# Reshaping an antibody against a PadR domain

The surface this antibody covers is mostly helical, with a run of charged and polar side chains followed by a flat patch of glycine and alanines. It belongs to a bacterial protein, the transcription regulator PadR N-terminal domain-containing protein. The binder is an antibody Fv, numbered sequentially along each chain.

Target: MLNKQEILRGLTDTLILGRLYSKDSYGYEINKQIHQKSSSLFQLTEATLYTAFRRLEAAGLLTSYWGDGDTGARRRYYSITKTGKKLYRENVNDWEGFSAAISGLLEL

Starting Fv: VH: EVQLQESGPSLVKPSQTLSLTCSVTGDSITSKRWSWIRKFPGNKLEYMGYILLEDDAEYHPSLKSRISITRDTSKNQHYLQLSSVTTEDTATYYCANRKLDYWGEGTLVTVSA VL: DIVLTQSPATLSVTPGDSVSLSCRASQSIEIYLHWYQQKSHESPRLLIKYVNQRESGIPSRFSGSGSGTDFTLSINSVETEDFGMYFCQQSRKELYTFGGGTKLEIK

Computed backbone of the complex, before any changes:
């Protein structure tokens, strides 16, 4: 079996930027969407997720603010920056080429 | 299956603005990138630029001052505007998706007095 | 801008001949090179993506090779339906560029 956790570790930041590309969101919702859109193949731990938020915000790829969540509790919302959108697009392009090359090597 | 169709005038006078529409059927433009490409007489292709849903657009540097790509999600359409045209803008104009694996049929636009 | 230079500009061949079309990039584009066919009065059609991966429905007589700056499209035993224009395109950068094209024509 492939070590999917190890493979996905390098994609955490890109997955988060992708969820924020079109709409601001907060940690629980972002992780829920990643899990759902991967057909339950991928889910980040809470520790991994919030460590990534700090890294991305420090790098100027996200900003954050306080707002109301689904249940009325205050939530920390994240908003992707222009720089974050550009990085996301670059990473998607890189992934497409990388995955094409890897699939070619792994073909039976 | 995704289908794309360009529409607009086939003749435009110099100094006017060329305006074209790309209509998309079989999919929604709300989650996708859409491109405009043109083919000059002599078979040269030029990638003009693209738009994403959030009005993120990137344009060929030679066109930046006079190009605009926009969208209307309610009509499932995206649009090309090219201002201050000259006869050098005579070309067949195509819309396509981001990966350029789906192309419209193309529309010839002639810029002539 | 990444410039793609295609050669030759024209190939005149008889059906059954095998040919190679060249595309050279002004800087490395790794494997981000794609090939298109455009017949008269038609839109471009994607043949091969990422150097050597044929699109669904593309005959096996088409193949691609290369990496970095030098790329080749090969057509083994050209058929009458293959005549037309062939373009390479790079996607290493978001503002794509195309080669100048090679016209494949009947001798």
């Amino acid at each position: 079996m492939l070590n999917k956790q190890e493979i996905l570790r390098g994609l955490t930041d890109t997955l988060i930027l992708g969820r924020l590309y079109s709409k601001d969101s907060y940690g629980y919702e972002i992780n829920k969407q990643i899990h759902q859109k991967s057909s339950s193949l991928f889910q980040l731990t809470e520790a991994t997720l919030y460590t990534a938020f700090r890294r991305l915000e420090a790098a100027g790829l996200l900003t954050s603010y306080w707002g109301d969540g689904d249940t009325g509790a205050r939530r920390r919302y994240y908003s992707i920056t222009k720089t974050g959108k550009k990085l996301y697009r670059e990473n998607v392009n890189d992934w497409e080429g990388f995955s094409a090359a890897i699939s070619g090597l792994l073909e039976l | 299956e995704v289908q794309l169709q360009e529409s607009g005038p086939s003749l435009v006078k110099p100094s006017q603005t060329l305006s074209l529409t790309c209509s998309v059927t079989g999919d929604s433009i709300t989650s996708k990138r859409w491109s405009w490409i043109r083919k000059f007489p002599g078979n040269k292709l030029e990638y003009m630029g693209y738009i994403l849903l959030e009005d993120d657009a990137e344009y060929h540097p030679s066109l930046k001052s006079r190009i605009s790509i926009t969208r209307d999600t309610s009509k499932n359409q995206h649009y090309l505007q090219l201002s201050s045209v000259t006869t050098e803008d005579t070309a067949t104009y195509y819309c396509a998706n981001r990966k350029l694996d789906y192309w419209g049929e193309g529309t010839l636009v002639t810029v002539s007095a | 801008d990444i410039v793609l230079t295609q050669s030759p500009a024209t190939l005149s061949v008889t059906p059954g001949d095998s040919v190679s079309l060249s595309c050279r990039a002004s800087q490395s584009i790794e494997i981000y090179l794609h090939w298109y066919q455009q017949k008269s009065h038609e839109s471009p059609r994607l043949l091969i993506k990422y150097v050597n991966q044929r699109e669904s429905g593309i005959p096996s007589r088409f193949s691609g090779s290369g990496s970095g700056t030098d790329f080749t499209l090969s057509i083994n035993s050209v058929e009458t339906e293959d005549f037309g224009m062939y373009f390479c395109q790079q996607s290493r950068k978001e503002l794509y560029t195309f080669g100048g094209g090679t016209k494949l024509e009947i001798k």

Every structure and every verdict on binding here is computed, not measured.

At the start, the heavy chain meets target Tyr21, Ser22, Lys85, Arg89 and Glu96. The light chain shares Arg89 and covers target Asn93, Asp94, Gly97 and Ala100. Each mutant is built on the current lead and compared with it.

## Heavy-chain Leu52Thr + light-chain Tyr50Leu

The binder is altered by these two replacements, and its predicted grip loosens. In CDR-H2, the smaller threonine only grazes target Tyr21, where leucine packed. In CDR-L2, the new leucine still covers target Gly97 and Ala100 and adds Ala101, but neighboring hydrogen bonds and salt bridges reshuffle. Either replacement could be responsible.

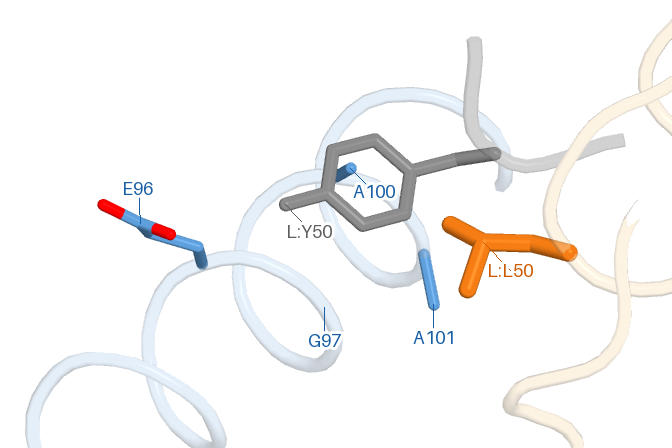
Light-chain Tyr50Leu beside target Gly97, Ala100 and Ala101, with the old side chain gray, the new one orange and target residues blue. These views use one predicted model apiece and draw its polar contacts as dashes; some don't hold up in repeat predictions, and the text doesn't count them.

## Heavy-chain Arg33Glu + Leu52Tyr, light-chain Tyr50Met + Gln53Met

Assuming the binder acquires these four, the modelled complex is far less stable. Glutamate removes a positive charge near target Arg89, which sounds helpful. But the other replacements disturb side chains touching target Tyr21, Gly97 and Ala100, and no reliable pose emerges to show what happens.

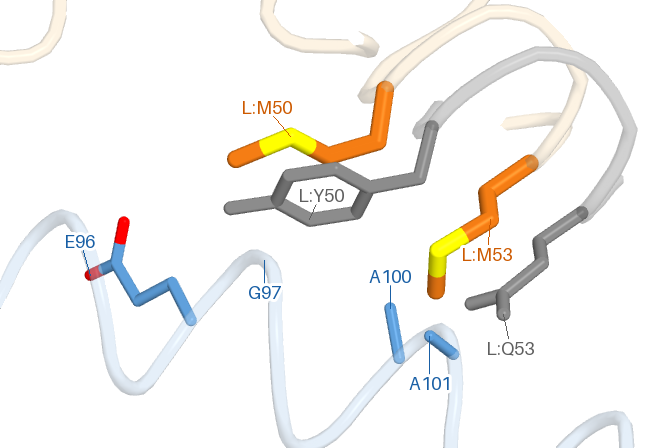
Light-chain Tyr50Met + Gln53Met with target Glu96, Gly97, Ala100 and Ala101.

## Heavy-chain Asp56Glu + light-chain Tyr50Pro

With this pair, predicted binding suffers badly. Heavy-chain Asp56 hydrogen-bonds to target Tyr21 and pairs with Lys85 and Arg89. Glutamate keeps the charge but moves it outward, while proline removes an aromatic ring and constrains CDR-L2. The mutant cannot be placed with confidence, so both are only suspects.

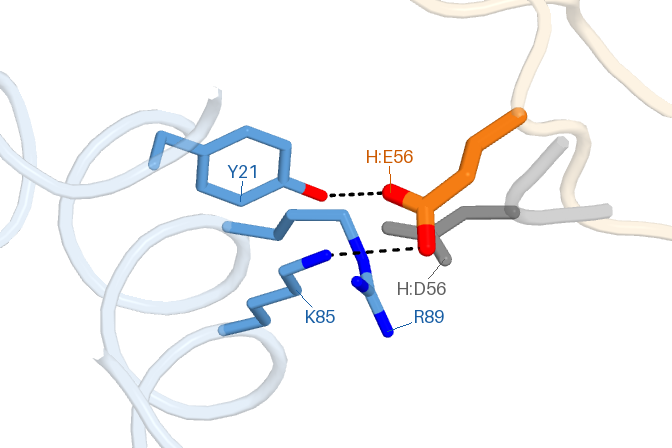
Heavy-chain Asp56Glu with target Tyr21, Lys85 and Arg89.

## Light-chain Tyr50Pro + Gln53Ser

As a result of Tyr50Pro + Gln53Ser, predicted affinity decreases sharply. The original tyrosine lies on the target's flat patch, and the glutamine hydrogen-bonds to the backbone of target Ala100. Both replacements probably lack the reach for those jobs, though the pose is too uncertain to tell.

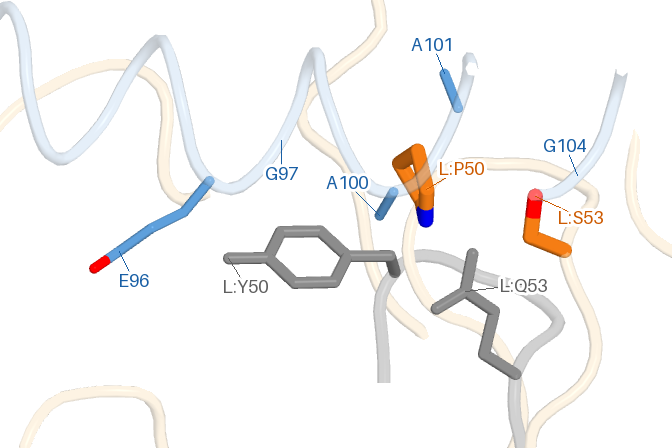
Light-chain Tyr50Pro + Gln53Ser with target Gly97, Ala100 and Ala101.

## Light-chain Tyr32Trp

The binder takes on Tyr32Trp in CDR-L1, and its computed grip tightens. Tryptophan gives up a hydrogen bond to the backbone of target Asp94 but keeps the one to Asn93, and now packs against Asp94 as well as Asn93 and Gly97. Glycine leaves the helix exposed, which plausibly suits a broader ring. This mutant becomes the current lead.

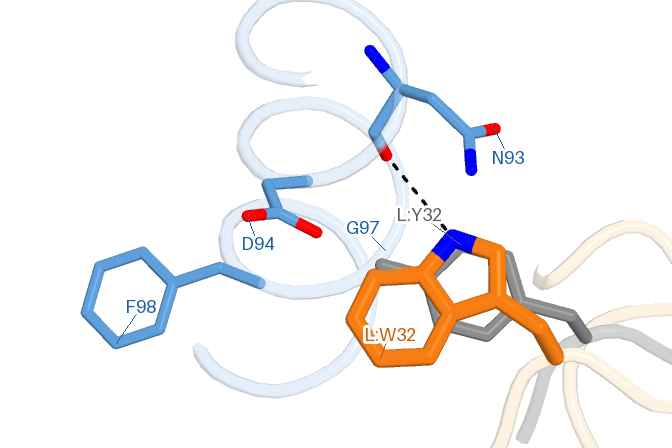
Light-chain Tyr32Trp with target Asn93, Asp94, Gly97 and Phe98.

## Heavy-chain Glu58Ile + light-chain Asn52Arg

Given these two replacements, the complex is expected to be more stable. In the lead, heavy-chain Glu58 forms a salt bridge with target Arg89; isoleucine packs against it instead, a reminder that arginine offers a greasy stem as well as a charge. Light-chain position 52 makes no lasting contact before or after. The credit cannot be divided, and both are carried forward.

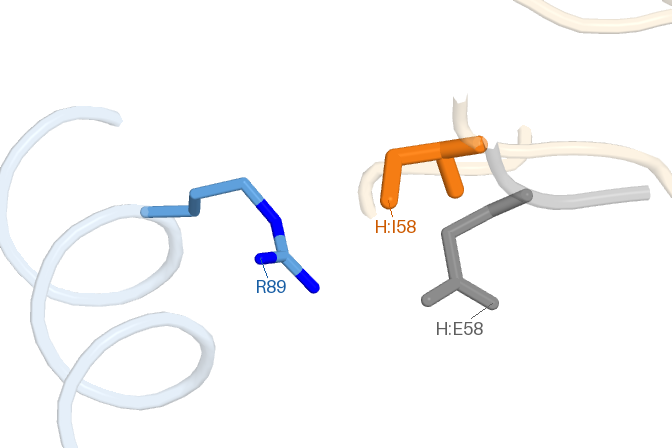
Heavy-chain Glu58Ile beside target Arg89.

## Heavy-chain Ile58Leu, light-chain Tyr50Phe + Gln53Asp + Arg92Gln

For this set, modelled binding suffers greatly. Phenylalanine preserves the tyrosine's packing, but leucine barely reaches target Arg89 and aspartate loses the hydrogen bond to target Ala100. In CDR-L3, glutamine keeps a main-chain bond to target Asn93 but lacks the charge to pair with Asp94. These losses may add up.

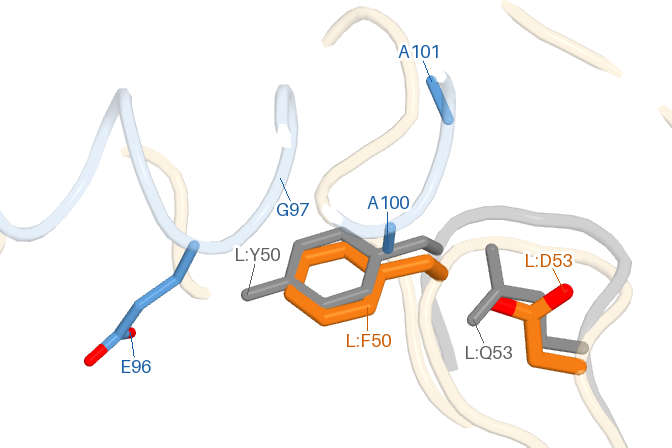
Light-chain Tyr50Phe + Gln53Asp with target Glu96, Gly97 and Ala100.

## Light-chain Ile31His

As a result of Ile31His, predicted affinity decreases. The isoleucine only brushes target Gly97 and Ala101, whereas histidine hydrogen-bonds to the Gly97 backbone. Next door, light-chain Trp32 stops packing on target Asn93. The contacts give no clear explanation, but an added hydrogen bond evidently guarantees nothing.

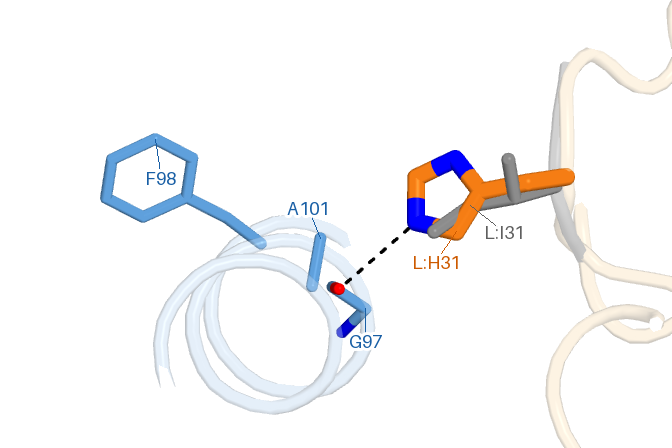
Light-chain Ile31His with target Gly97, Phe98 and Ala101.

## Heavy-chain Asp56Gly + Ile58Ser

Two CDR-H2 side chains shrink, and the predicted grip loosens greatly. The hydrogen bond to target Tyr21 and the packing on target Arg89 both disappear, presumably because glycine and serine cannot reach. A new salt bridge from heavy-chain Asp55 to target Lys85 does not make up the difference.

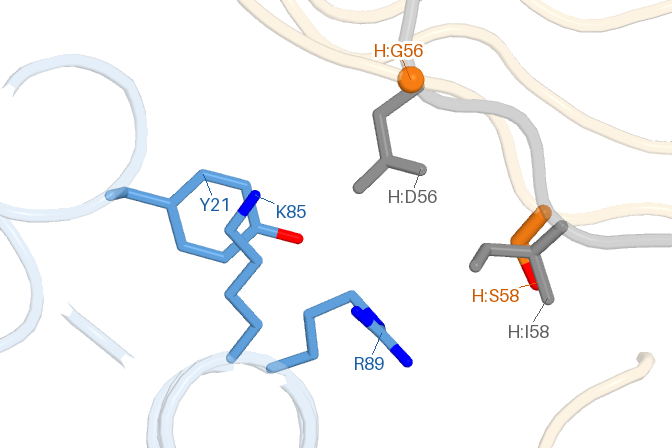
Heavy-chain Asp56Gly + Ile58Ser with target Tyr21, Lys85 and Arg89.

## Heavy-chain Ile58Val, light-chain Trp32Thr + Arg92Tyr + Glu94Asp

Assuming the binder acquires this combination, the modelled complex is much less stable. Valine still packs on target Arg89, but threonine retains almost none of the tryptophan's contacts. CDR-L3 also loses two salt bridges: tyrosine has no charge for target Asp94, and aspartate seems too short for target Arg89.

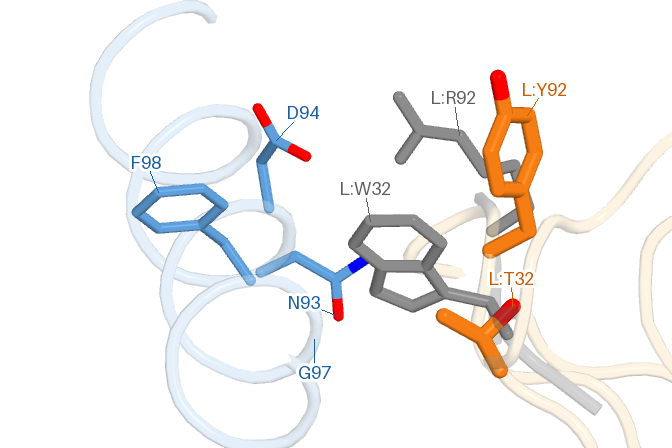
Light-chain Trp32Thr + Arg92Tyr with target Asn93, Asp94 and Gly97.

## Heavy-chain Tyr50Leu + Lys99Arg, light-chain Trp32Arg + Glu94Asp

With these four, computed binding suffers severely. Heavy-chain Tyr50 only skims target Arg89, and arginine preserves the charge with which heavy-chain Lys99 meets target Glu96. Losing the light-chain tryptophan ring and shortening the acid facing target Arg89 look more costly, but there is no trustworthy pose to confirm it.

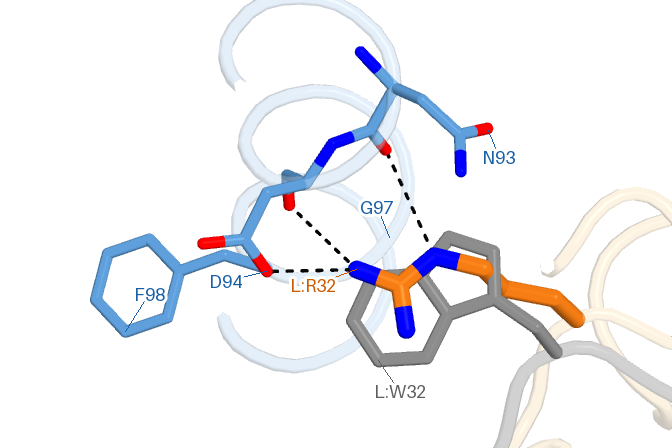
Light-chain Trp32Arg with target Asn93, Asp94 and Gly97.

## Light-chain Tyr50His

As a result of Tyr50His alone, predicted affinity decreases steeply. In the lead, tyrosine spans target Glu96, Gly97 and Ala100. Histidine covers only the last two, and light-chain Trp32 loses its packing on target Asn93. A smaller, more polar ring appears to be a poor cover for this patch.

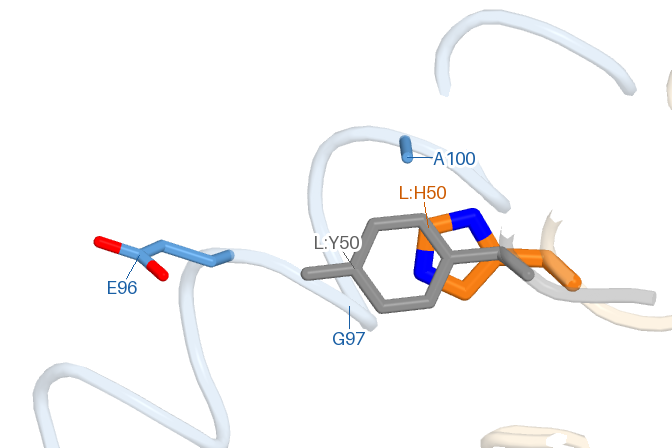
Light-chain Tyr50His with target Glu96, Gly97 and Ala100.

## Heavy-chain Asp56Ser + light-chain Tyr50Leu

The binder is altered by this pair, and its modelled grip loosens considerably. Serine loses the hydrogen bond to target Tyr21. Leucine sits on target Ala100 and Ala101, leaving Glu96 and Gly97, while light-chain Trp32 lets go of target Asn93. Both chains give up contacts, so neither takes the blame alone.

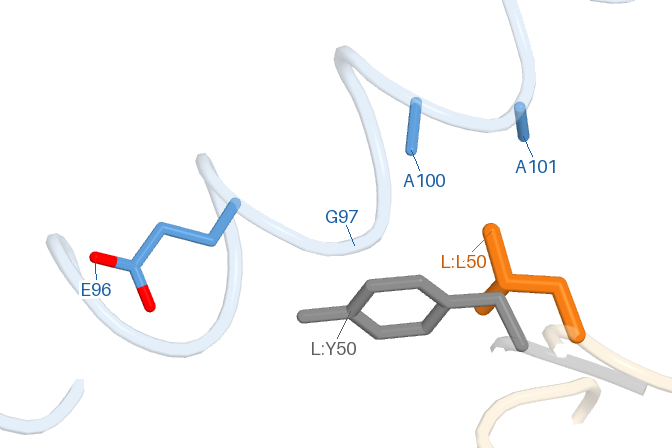
Light-chain Tyr50Leu with target Glu96, Gly97, Ala100 and Ala101.

## Heavy-chain Leu52Val + Leu53Asp + Lys99Ile, light-chain Ser91Ala

Given these four replacements, the complex is expected to be more stable. Valine keeps the packing on target Tyr21, though not on Arg89. Aspartate hydrogen-bonds to target Ser22 from a previously idle position, and nearby heavy-chain Asp56 gains packing on Tyr21 and a salt bridge with Arg89.

Isoleucine gives up a salt bridge to target Glu96, while alanine keeps the bond to target Asn93, which uses the binder's main chain. A better-seated CDR-H2 may explain the gain, but no replacement is tested alone. All four join the current lead.

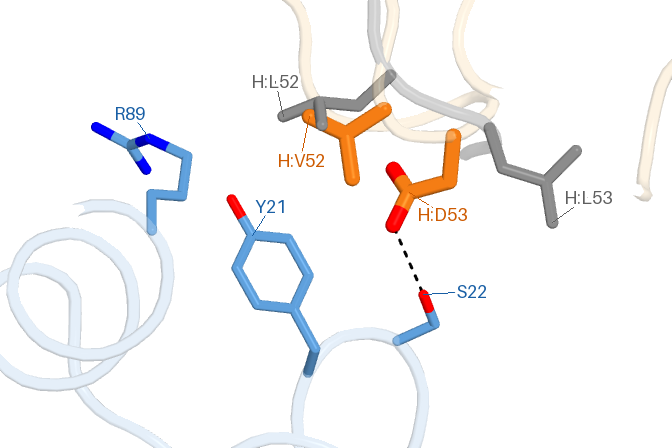
Heavy-chain Leu52Val + Leu53Asp with target Tyr21, Ser22 and Arg89.

## Heavy-chain Arg98Lys

When it comes to Arg98Lys in CDR-H3, predicted binding suffers. The arginine forms a salt bridge with target Glu96, but lysine finds no steady partner, and heavy-chain Arg33 takes over the pairing. Charge alone seems insufficient; arginine's reach and forked tip probably matter.

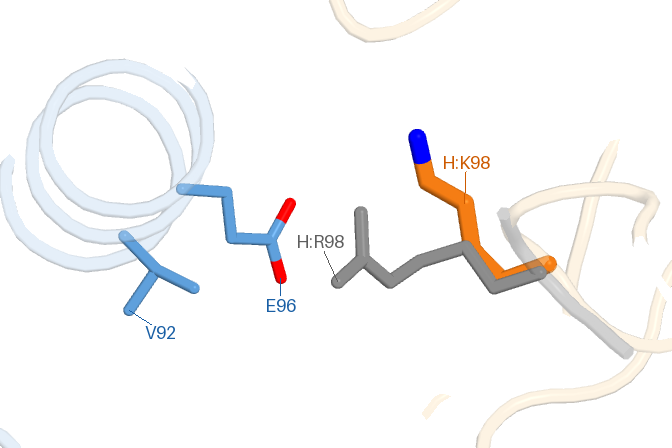
Heavy-chain Arg98Lys with target Val92 and Glu96.

## Heavy-chain Arg98Ser

As a result of Arg98Ser, computed affinity decreases. Short, neutral serine also loses the salt bridge to target Glu96, supporting the same inference. Light-chain Trp32 regains its packing on target Asn93, so that contact by itself is a poor guide to the outcome.

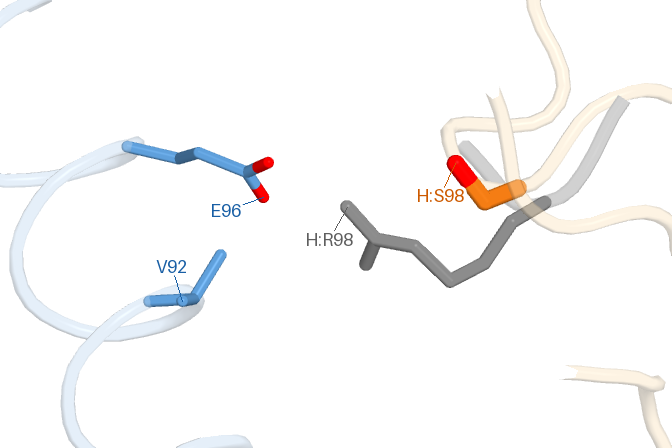
Heavy-chain Arg98Ser with target Val92 and Glu96.

## Heavy-chain Arg33Ala + Asp53Lys + Ile58Glu, light-chain Trp32Tyr

The binder takes on these four, and its predicted grip loosens greatly. Heavy-chain position 33 has no steady contact either way, and lysine drops the hydrogen bond to target Ser22. Glutamate restores a salt bridge to target Arg89, but heavy-chain Asp56 and light-chain Glu94 lose theirs, perhaps because the acids compete. Tyrosine trades the backbone bond at target Asn93 for bonds at Asp94 and Phe98, reversing a replacement that helped on its own.

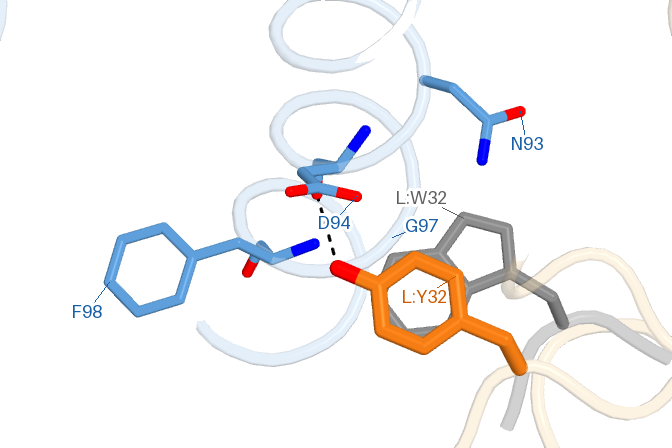
Light-chain Trp32Tyr with target Asn93, Asp94, Gly97 and Phe98.

## The final design

The best design carries heavy-chain Leu52Val + Leu53Asp + Glu58Ile + Lys99Ile and light-chain Tyr32Trp + Asn52Arg + Ser91Ala. It is predicted to bind far better than the start, with a confidently modelled interface.

Final Fv: VH: EVQLQESGPSLVKPSQTLSLTCSVTGDSITSKRWSWIRKFPGNKLEYMGYIVDEDDAIYHPSLKSRISITRDTSKNQHYLQLSSVTTEDTATYYCANRILDYWGEGTLVTVSA VL: DIVLTQSPATLSVTPGDSVSLSCRASQSIEIWLHWYQQKSHESPRLLIKYVRQRESGIPSRFSGSGSGTDFTLSINSVETEDFGMYFCQQARKELYTFGGGTKLEIK

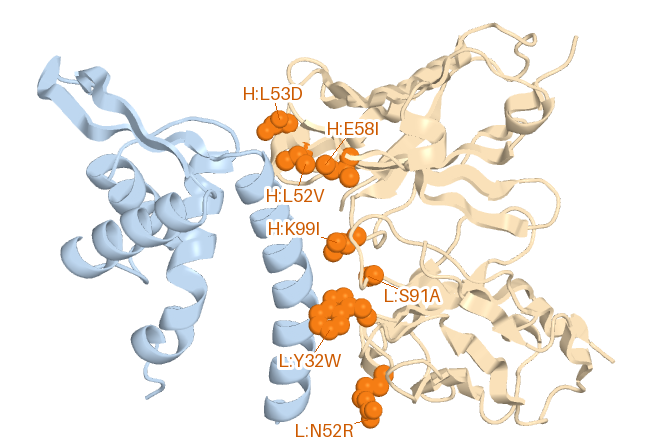
The final complex, with the target pale blue, the binder pale orange and side chains that differ from the start as orange spheres.

## What this target wants

The predictions favor large aromatic rings on the helix around target Gly97: tryptophan at light-chain 32 and tyrosine at light-chain 50. They also favor arginine at heavy-chain 98, facing target Glu96. Single replacements support all three.

The remaining preferences rest on combined replacements. Target Arg89 appears well served by heavy-chain Asp56 and light-chain Glu94, with heavy-chain Ile58 packing alongside. Target Tyr21 takes a hydrogen bond from that same Asp56 and packing from heavy-chain Val52, while target Ser22 pairs with heavy-chain Asp53. On the light chain, Arg92 matches target Asp94, Gln53 reaches the backbone of target Ala100, and the main chain at 91 and 92 holds target Asn93.

The predictions argue against shrinking the two rings, placing histidine at light-chain 31, or stripping the CDR-H2 side chains that meet target Tyr21 and Arg89. Even swaps that preserve charge deserve caution, because on this surface length and shape seem to matter too.